The target, a DNA-binding protein from Pseudomonadota: MTLQNLLGVSLDAVRPDRDQATRLLAAAERNLADAQLAGLSNENRFDAAYKAIMQLAMLALHANGFRTLTSRPGHHQTAIQTLPQTIGLPVERMIVLDALRKQRNLSDYSGDVVQASAVRECFDSATALLIDVKAWLDGNKPELVGAQ

The starting design, a 77-residue minibinder: MKMSIEELRKKMVESKGDIAILASLVKYMREQYPEEYERISKEFGESIFKRGKDEDVSMRDLFLEFMKLLIEELEKQ

In silico complex, binder last:
């Protein structure tokens, strides 16, 4: 599978843009900081960490010249499942991230209590992904990070 | 100092699907067998994408399937 094969199916082409990349990265960092605030429920900590995961996955696509078709179902799944192709993410890490997506979907519908272990896994996964995406950008798309 | 293929298979079965155990075994195989890992991970990642959205596929089953494919690839060596 290549990202090009998904054009018109689940992805659109875009021109990589430094301002957009900066906004996505800043949003992800802000959400991870928010996930650590005192007094949040487990549900809100999970949601903040999960938003960071999604922003980082969309940043990885953007840096590769793609975006998801957000008007179509499954754009979160597409963004997560393309991480091995965008930044070379190990497949077992993508499997964990996709399981967090499925968990978030179930919790939103059921109202079930989010366990502290799920929050910890989501936060740790988001933190690891931030490190991976930043390293990939520095090595592969330095023009999208920092002032020129 | 590499685990034998038989020991890897035994540890996969003994895991009884425990995600932490399976994840550490995959990490071990990625580190010790990087070429085989890269081939199988590429194929497996593509297969996951082709399964579509909203599929009820457990993380445990995906890890077990991935481990099985990795072990089978090592057995061809």
């Amino acid at each position: 599978m290549t990202l090009q094969n998904l054009l018109g199916v689940s992805l659109d082409a875009v021109r990589p843009d430094r301002d957009q990349a900066t906004r996505l990265l800043a949003a992800a960092e802000r959400n991870l900081a928010d996930a650590q605030l005192a007094g949040l429920s487990n549900e809100n900590r999970f949601d903040a960490a999960y938003k960071a995961i999604m922003q980082l996955a969309m940043l990885a696509l953007h840096a590769n010249g793609f975006r998801t078709l957000t008007s179509r179902p499954g754009h979160h799944q597409t963004a997560i499942q393309t991480l091995p192709q965008t930044i070379g993410l190990p497949v077992e890490r993508m499997i964990v991230l996709d399981a967090l997506r499925k968990q978030r979907n179930l919790s939103d519908y059921s109202g079930d209590v989010v366990q502290a272990s799920a929050v910890r896994e989501c936060f740790d996964s988001a933190t690891a992904l931030l490190i991976d995406v930043k390293a990939w950008l520095d090595g592969n798309k330095p023009e999208l990070v920092g002032a020129q | 100092m590499k685990m034998s293929i038989e020991e890897l298979r035994k540890k996969m079965v003994e895991s009884k699907g425990d995600i932490a155990i399976l994840a550490s075994l995959v990490k071990y195989m990625r580190e010790q067998y990087p070429e085989e890992y890269e081939r199988i991970s590429k194929e497996f990642g593509e297969s996951i994408f082709k399964r579509g959205k909203d599929e009820d596929v457990s993380m445990r089953d995906l890890f077990l399937e991935f481990m099985k494919l990795l072990i089978e690839e090592l057995e061809k060596q």

The site centred on a target helix bearing the hydrophobic Val91, Met94, Ile95, Val96 and Ala99, which binder helices 3 and 4 covered. Target Glu92 formed a salt bridge with binder Arg30 and a hydrogen bond with binder Tyr37. At the margins, binder Glu46 and Phe49 met target Met1, and the loop after helix 3 reached target Gln77 and Lys102.

All structures, and all gains, losses and neutral effects, were computed rather than measured. Each mutant was compared with the template, the best design up to that point.

## Mutant 1: position 44

With p.Phe44Ile, the binder ranked far above the starting design in predicted binding. Both side chains packed against target Val91 from helix 3. Elsewhere, binder Phe66 gained contact with target Glu92, and binder Phe49 left target Thr78. The smaller, branched isoleucine may have let the surfaces fit better, although the contacts hardly explained so large a gain. This mutant became the template.

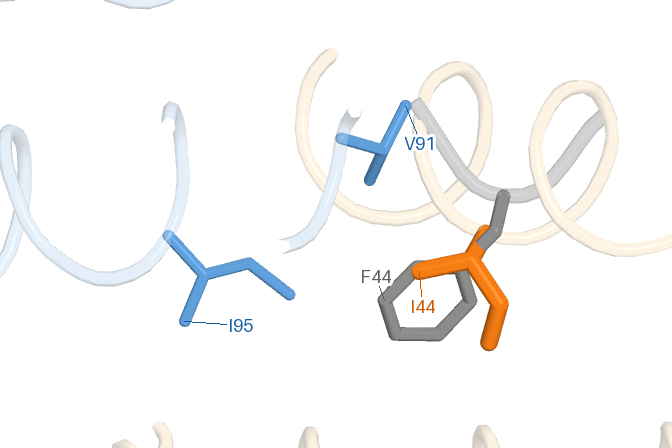
The p.Phe44Ile substitution beside target Val91 and Ile95, with the old side chain gray, the new one orange and target residues blue. The close-ups each come from a single predicted structure, whose polar contacts are dashed; the text follows the consensus of the predictions, so the two can differ.

## Mutant 2: position 20

The p.Ala20Leu mutant was classified as affinity-reducing in the prediction. Alanine in helix 2 had made no steady target contact, whereas leucine reached target Glu121. However, binder Met59 lost target Val96 and binder Leu62 lost target Ile95, suggesting that the added bulk displaced more useful packing by helix 4. The template stood.

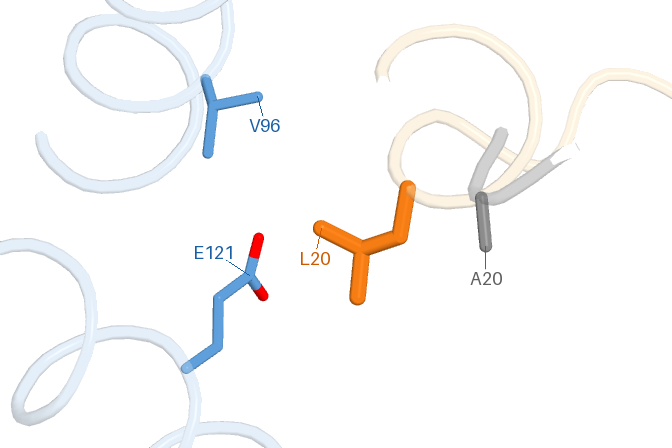
The p.Ala20Leu substitution with target Val96 and Glu121.

## Mutant 3: position 44

I judged p.Ile44Tyr a heavy loser for predicted binding. Isoleucine had rested against target Val91, but the mutant could not be placed reliably on the target, leaving its contacts unknown. A large ring with a polar hydroxyl plausibly suited this hydrophobic spot poorly. Ile44 was kept.

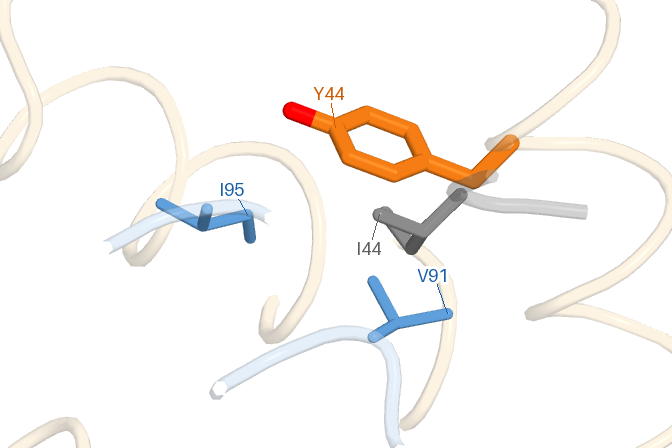
The p.Ile44Tyr substitution with target Val91 and Ile95.

## Mutant 4: positions 46 and 53

The computed outcome of p.Glu46Tyr + p.Lys53Ile was a strongly destabilized complex. In the template, binder Glu46 had hydrogen-bonded to the backbone of target Met1, while Lys53 in the binder loop grazed target Gln77. The mutant gave no dependable binding arrangement, so neither substitution could be singled out, and both were dropped.

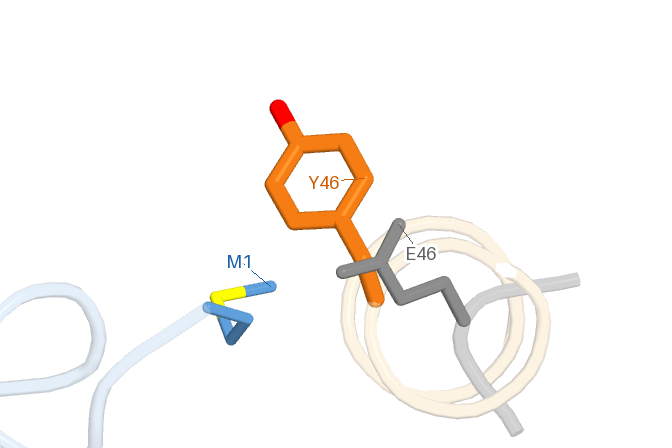
The p.Glu46Tyr substitution with target Met1.

## Mutant 5: position 44

With p.Ile44Ala, the binder fell far below the template in predicted binding. No trustworthy model of the complex emerged. A methyl group was probably too small to replace isoleucine against target Val91 or to support neighbouring binder side chains. Together with the aromatic variants, this pointed to a preference for a medium-sized hydrophobic residue, and Ile44 stayed.

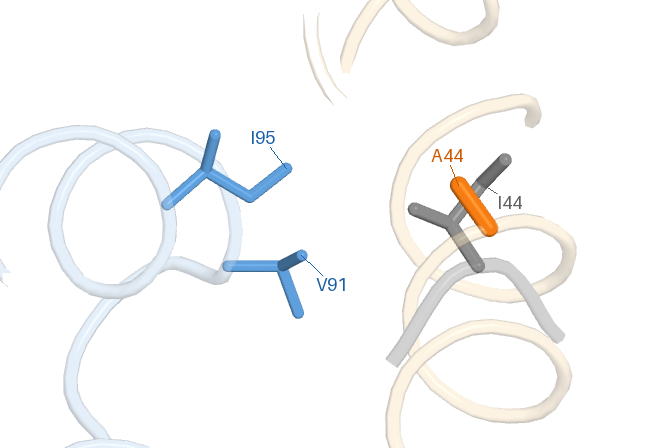
The p.Ile44Ala substitution with target Val91 and Ile95.

## Mutant 6: position 53

The prediction classified p.Lys53Asn as affinity-enhancing. Lysine had only brushed target Gln77, whereas asparagine hydrogen-bonded to target Arg101. A neutral amide can accept a hydrogen bond from arginine without the repulsion that lysine would bring, and either effect may have helped. Asn53 joined Ile44 in the template.

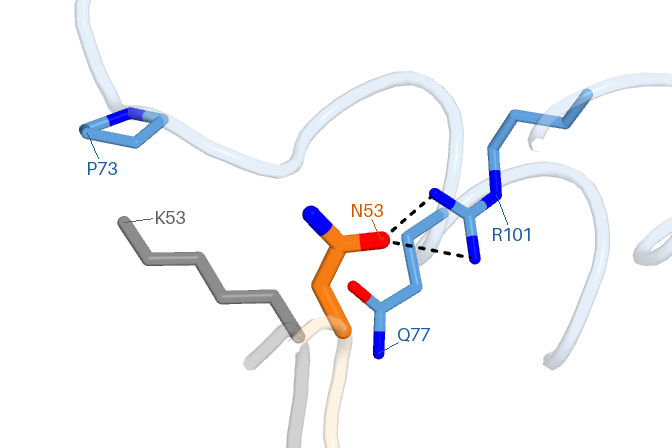
The p.Lys53Asn substitution with target Pro73, Gln77 and Arg101.

## Mutant 7: position 20

On this template, I rated p.Ala20Leu a loser by a wide margin for predicted binding. Leucine again reached target Glu121, and binder Lys50 met target Met1. Against this, binder Ile44, Met59 and Leu62 lost their packing on target Val91, Val96 and Ile95, respectively. New peripheral contacts apparently could not repay a loosened hydrophobic centre. Ala20 was retained.

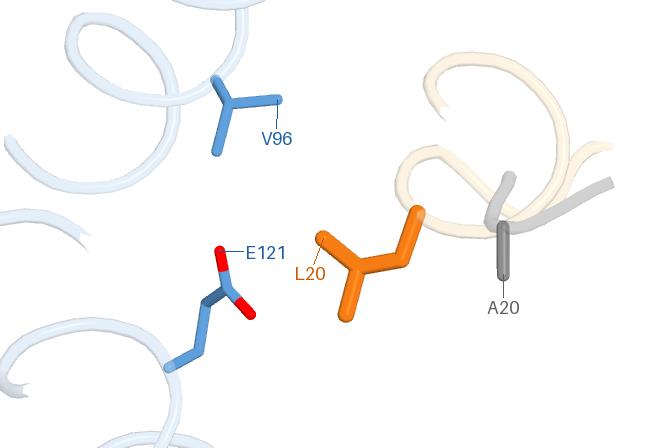
The p.Ala20Leu substitution beside target Val96 and Glu121.

## Mutant 8: position 49

The modelled outcome of p.Phe49Glu was a much less stable complex. The ring on helix 3 had packed against target Met1, Leu6 and Gln81, of which glutamate kept only Met1. Binder Tyr37 and Ile44 also lost packing on target Glu92 and Val91, respectively, and binder Glu46 lost its hydrogen bond. A carboxylate is costly to withdraw from water and probably made a poor replacement for a broad nonpolar surface. Phe49 stayed.

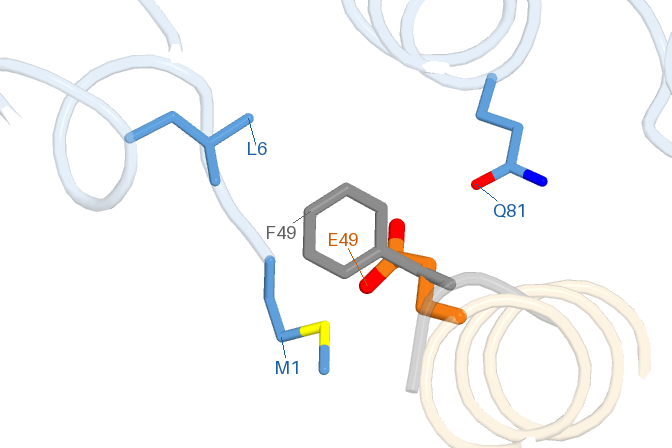
The p.Phe49Glu substitution with target Met1, Leu6 and Gln81.

## Mutant 9: position 44

With p.Ile44Tyr, now alongside Asn53, the binder ranked far below the template in expected affinity. This time the complex could be modelled: tyrosine only skimmed target Val91 and Ile95, and binder Phe66 lost the contact with target Glu92 that had appeared with isoleucine. The larger side chain thus gave less packing, consistent with a mismatch of shape, and was discarded.

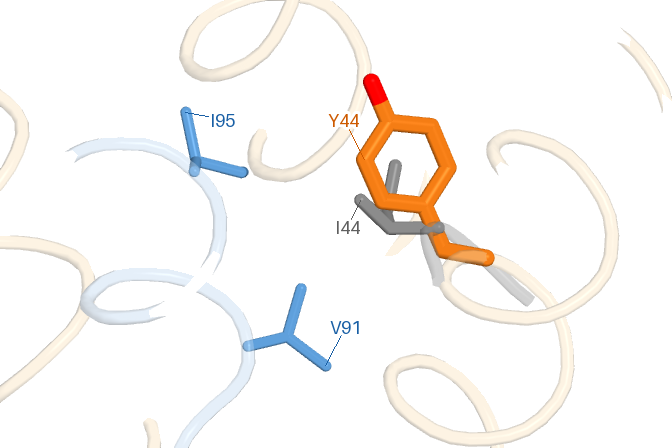
The p.Ile44Tyr substitution beside target Val91 and Ile95.

## Mutant 10: positions 37 and 52

The p.Tyr37Lys + p.Gly52His mutant was predicted to be strongly affinity-reducing. Binder Tyr37 had hydrogen-bonded to the backbone of target Val91 and to target Glu92, against which it also packed, while binder Gly52 lightly touched target Gln77. The mutant had no reliable placement. Loss of the tyrosine's interactions or of glycine's flexibility in the loop could have been responsible. Neither substitution was kept.

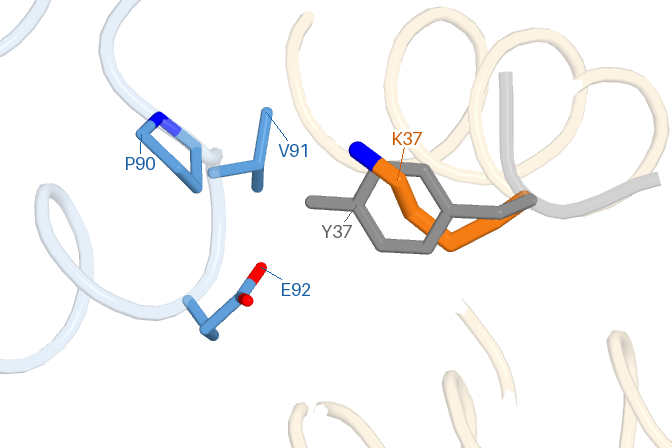
The p.Tyr37Lys substitution, with the mutant laid onto the earlier design's pose, near target Pro90, Val91 and Glu92.

## Mutant 11: positions 45 and 63

I called p.Gly45Glu + p.Phe63Leu a winner for predicted binding. Binder Gly45 had scarcely met target Val91 and Met94, whereas glutamate hydrogen-bonded to target Gln85 and may also have steadied helix 3. On helix 4, Leu63 kept the ring's contacts with target Glu92 and Ile95 but not Val96.

The surroundings shifted too. Binder Met59 exchanged target Val96 for Asp98 and Lys102, and binder Val57 gained a backbone hydrogen bond to that lysine. Binder Ile44 eased away from target Val91, and binder Phe49 from target Leu6. Credit could not be divided between the substitutions, and both entered the template.

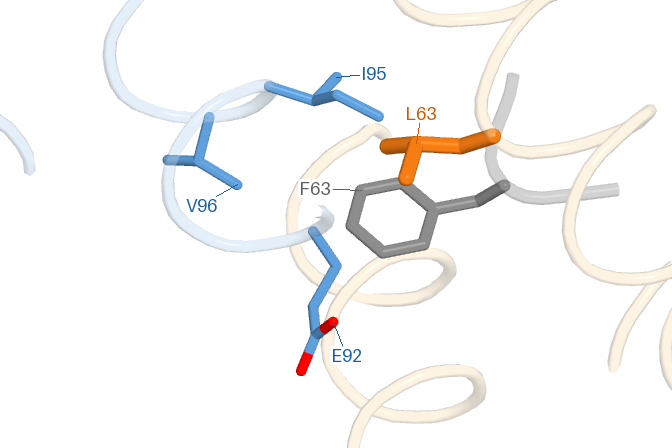
The p.Phe63Leu substitution with target Glu92, Ile95 and Val96.

## Mutant 12: positions 53 and 62

In the calculation, p.Asn53His + p.Leu62Gln destabilized the complex. Binder Asn53 by now only grazed target Pro73, Gly74 and Gln77, and histidine packed on Gly74. Binder Gln62 packed on target Ile95, which leucine had just brushed. These closer contacts did not explain the loss, though placing a polar amide against a hydrophobic residue may have carried a cost. The template stood.

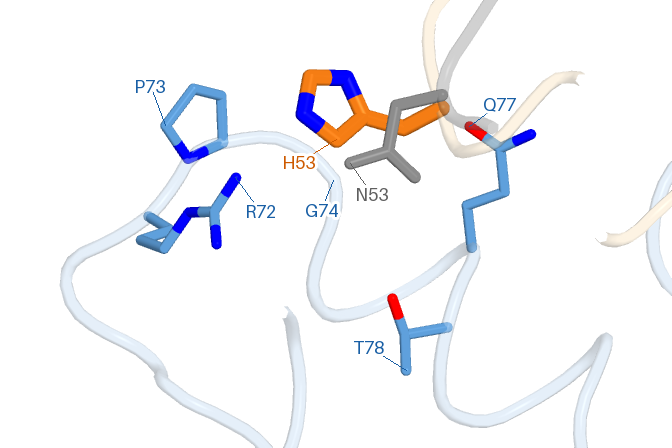
The p.Asn53His substitution with target Pro73, Gly74, Gln77 and their neighbours.

## Mutant 13: positions 49 and 53

With p.Phe49Glu + p.Asn53Leu, the binder ranked below the template in predicted affinity. Glu49 kept target Met1 but lost Gln81 and Thr82, while Leu53 packed on target Gln81 and made a backbone hydrogen bond to target Gln77. Binder Glu45 gained target Val91, but binder Ile48 lost target Gln81 and Ile95, and binder Glu46 lost its hydrogen bond. Given mutant 8, removal of the ring was the likelier cause. The pair was set aside.

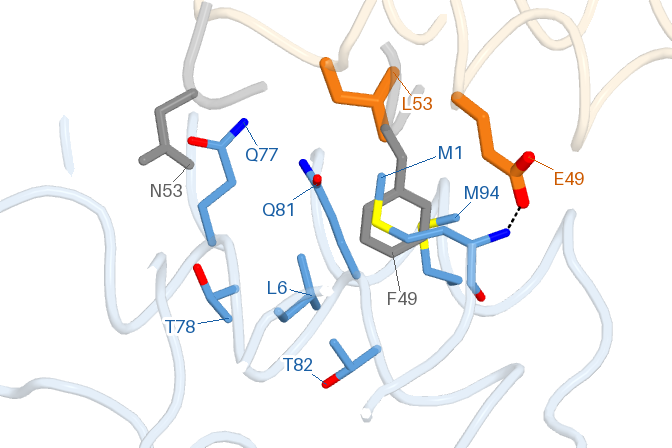
The p.Phe49Glu + p.Asn53Leu substitutions with target residues including Met1, Gln77, Gln81 and Thr82.

## Mutant 14: positions 53 and 63

The computed classification of p.Asn53Ser + p.Leu63Thr was strongly affinity-reducing. Serine, like asparagine, made only glancing contact. Binder Leu63 had packed on target Glu92 and Ile95, but threonine hardly reached Ile95. Binder Met59 lost target Ala99 and binder Phe66 lost target Glu92, although binder Ala23 and Phe49 gained target Glu92 and Gln85, respectively. The short, polar threonine may have loosened helix 4 from the target, but it was not tested alone. Both substitutions were dropped.

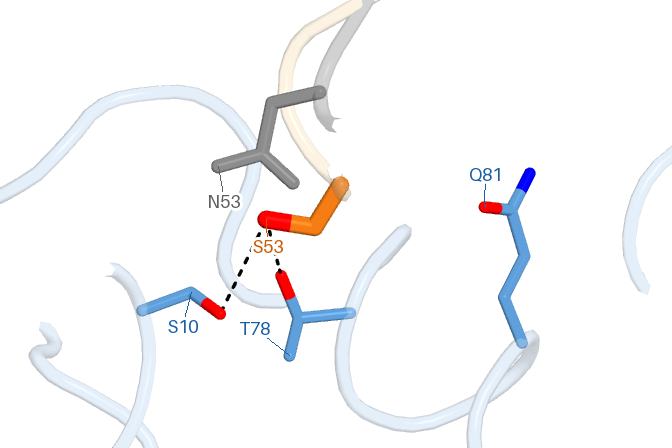
The p.Asn53Ser substitution, with the old binder laid onto the new pose, near target Ser10, Thr78 and Gln81.

## Mutant 15: position 46

I considered p.Glu46Asp neutral for predicted binding. The shorter acid preserved the hydrogen bond to the backbone of target Met1 but no longer packed against that residue, suggesting that this packing contributed little. The template kept Glu46.

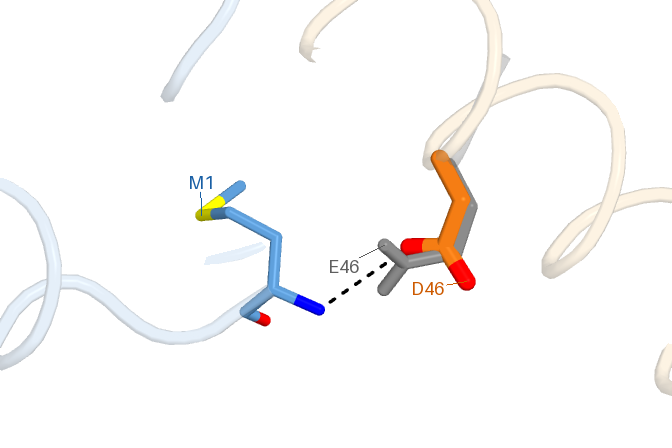
The p.Glu46Asp substitution with target Met1.

## Mutant 16: position 46

The p.Glu46Gln substitution left the computed stability of the complex essentially unchanged. Glutamine held no steady target contact, while binder Asn53 gained packing on target Gln77. Even the hydrogen bond to target Met1 therefore seemed dispensable, unless the new contact offset its loss. Glu46 again remained.

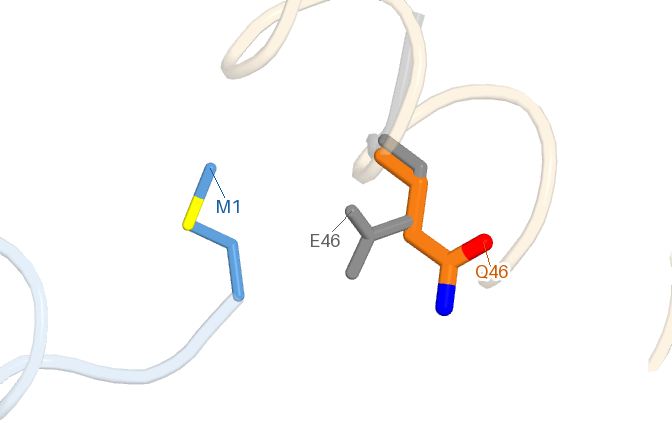
The p.Glu46Gln substitution with target Met1.

## Mutant 17: positions 30 and 44

With p.Arg30Gly + p.Ile44Ala, the binder ranked far below the template in predicted binding. Binder Arg30 had packed on target Pro90 and paired with target Glu92, while binder Ile44 lightly touched target Val91 and Ile95. No credible complex was obtained. Glycine could not form the salt bridge, but Ala44 alone had already fared very poorly, so the arginine's own worth stayed uncertain. Neither substitution was adopted.

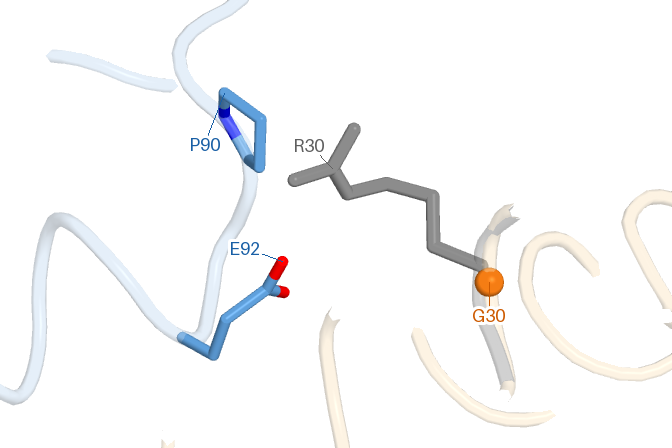
The p.Arg30Gly substitution, with the mutant laid onto the earlier design's pose, near target Pro90 and Glu92.

## Mutant 18: positions 41 and 57

The p.Ser41Ala + p.Val57Ser mutant was classified as affinity-neutral in the prediction. Ala41 touched target Val91 more lightly than serine had, and binder Glu46 lost its hydrogen bond. Ser57 preserved the hydrogen bond to target Lys102, presumably because a backbone interaction depends little on the side chain. The template was unchanged.

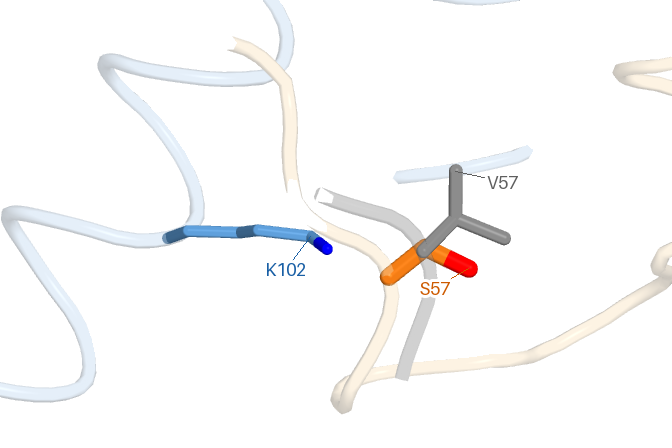
The p.Val57Ser substitution with target Lys102.

## What the predictions favored

The best design was mutant 11, which carried p.Phe44Ile + p.Gly45Glu + p.Lys53Asn + p.Phe63Leu and ranked far above the start in predicted binding, with a confidently modelled interface.

Its sequence: MKMSIEELRKKMVESKGDIAILASLVKYMREQYPEEYERISKEIEESIFKRGNDEDVSMRDLLLEFMKLLIEELEKQ

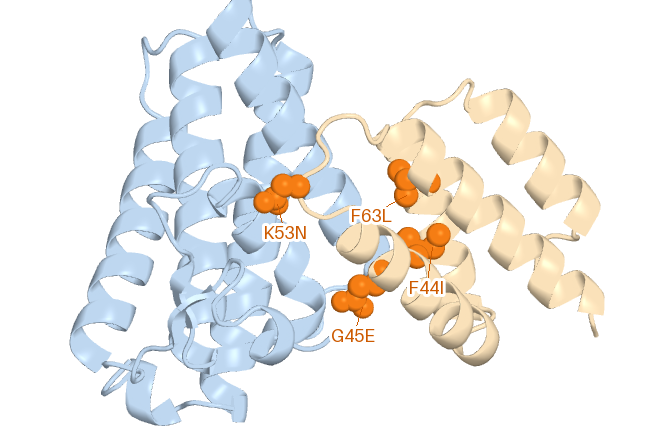
The whole final complex, with the target pale blue, the binder pale orange and the side chains that differ from the start as orange spheres.

The predictions favored close hydrophobic coverage of the target helix around Val91 and Ile95, supplied by binder Ile48, Met59, Leu63 and Phe66, with the ring of binder Phe49 against target Met1, Gln81 and Thr82. At binder position 44, isoleucine far outranked phenylalanine, tyrosine and alanine, even though its final contact with the target was light.

Polar contacts surrounded this centre. Binder Arg30 and Tyr37 engaged target Glu92, binder Glu45 bonded to target Gln85, binder Glu55 formed a salt bridge with target Arg101, and the binder loop made backbone hydrogen bonds to target Gln77 and Lys102. None of these was tested in isolation. On the binder, position 53 did better with asparagine than lysine, position 46 accepted aspartate or glutamine, and Ala41 and Ser57 were tolerated together.

The predictions disfavored a bulky leucine at binder position 20, an aromatic or very small residue at 44, and an acid at 49. Paired substitutions also suggested caution about removing Arg30, Tyr37 or Gly52, or placing polar residues at 62 and 63. Added contacts at the rim generally did not improve predicted binding when several central packing contacts were lost in exchange.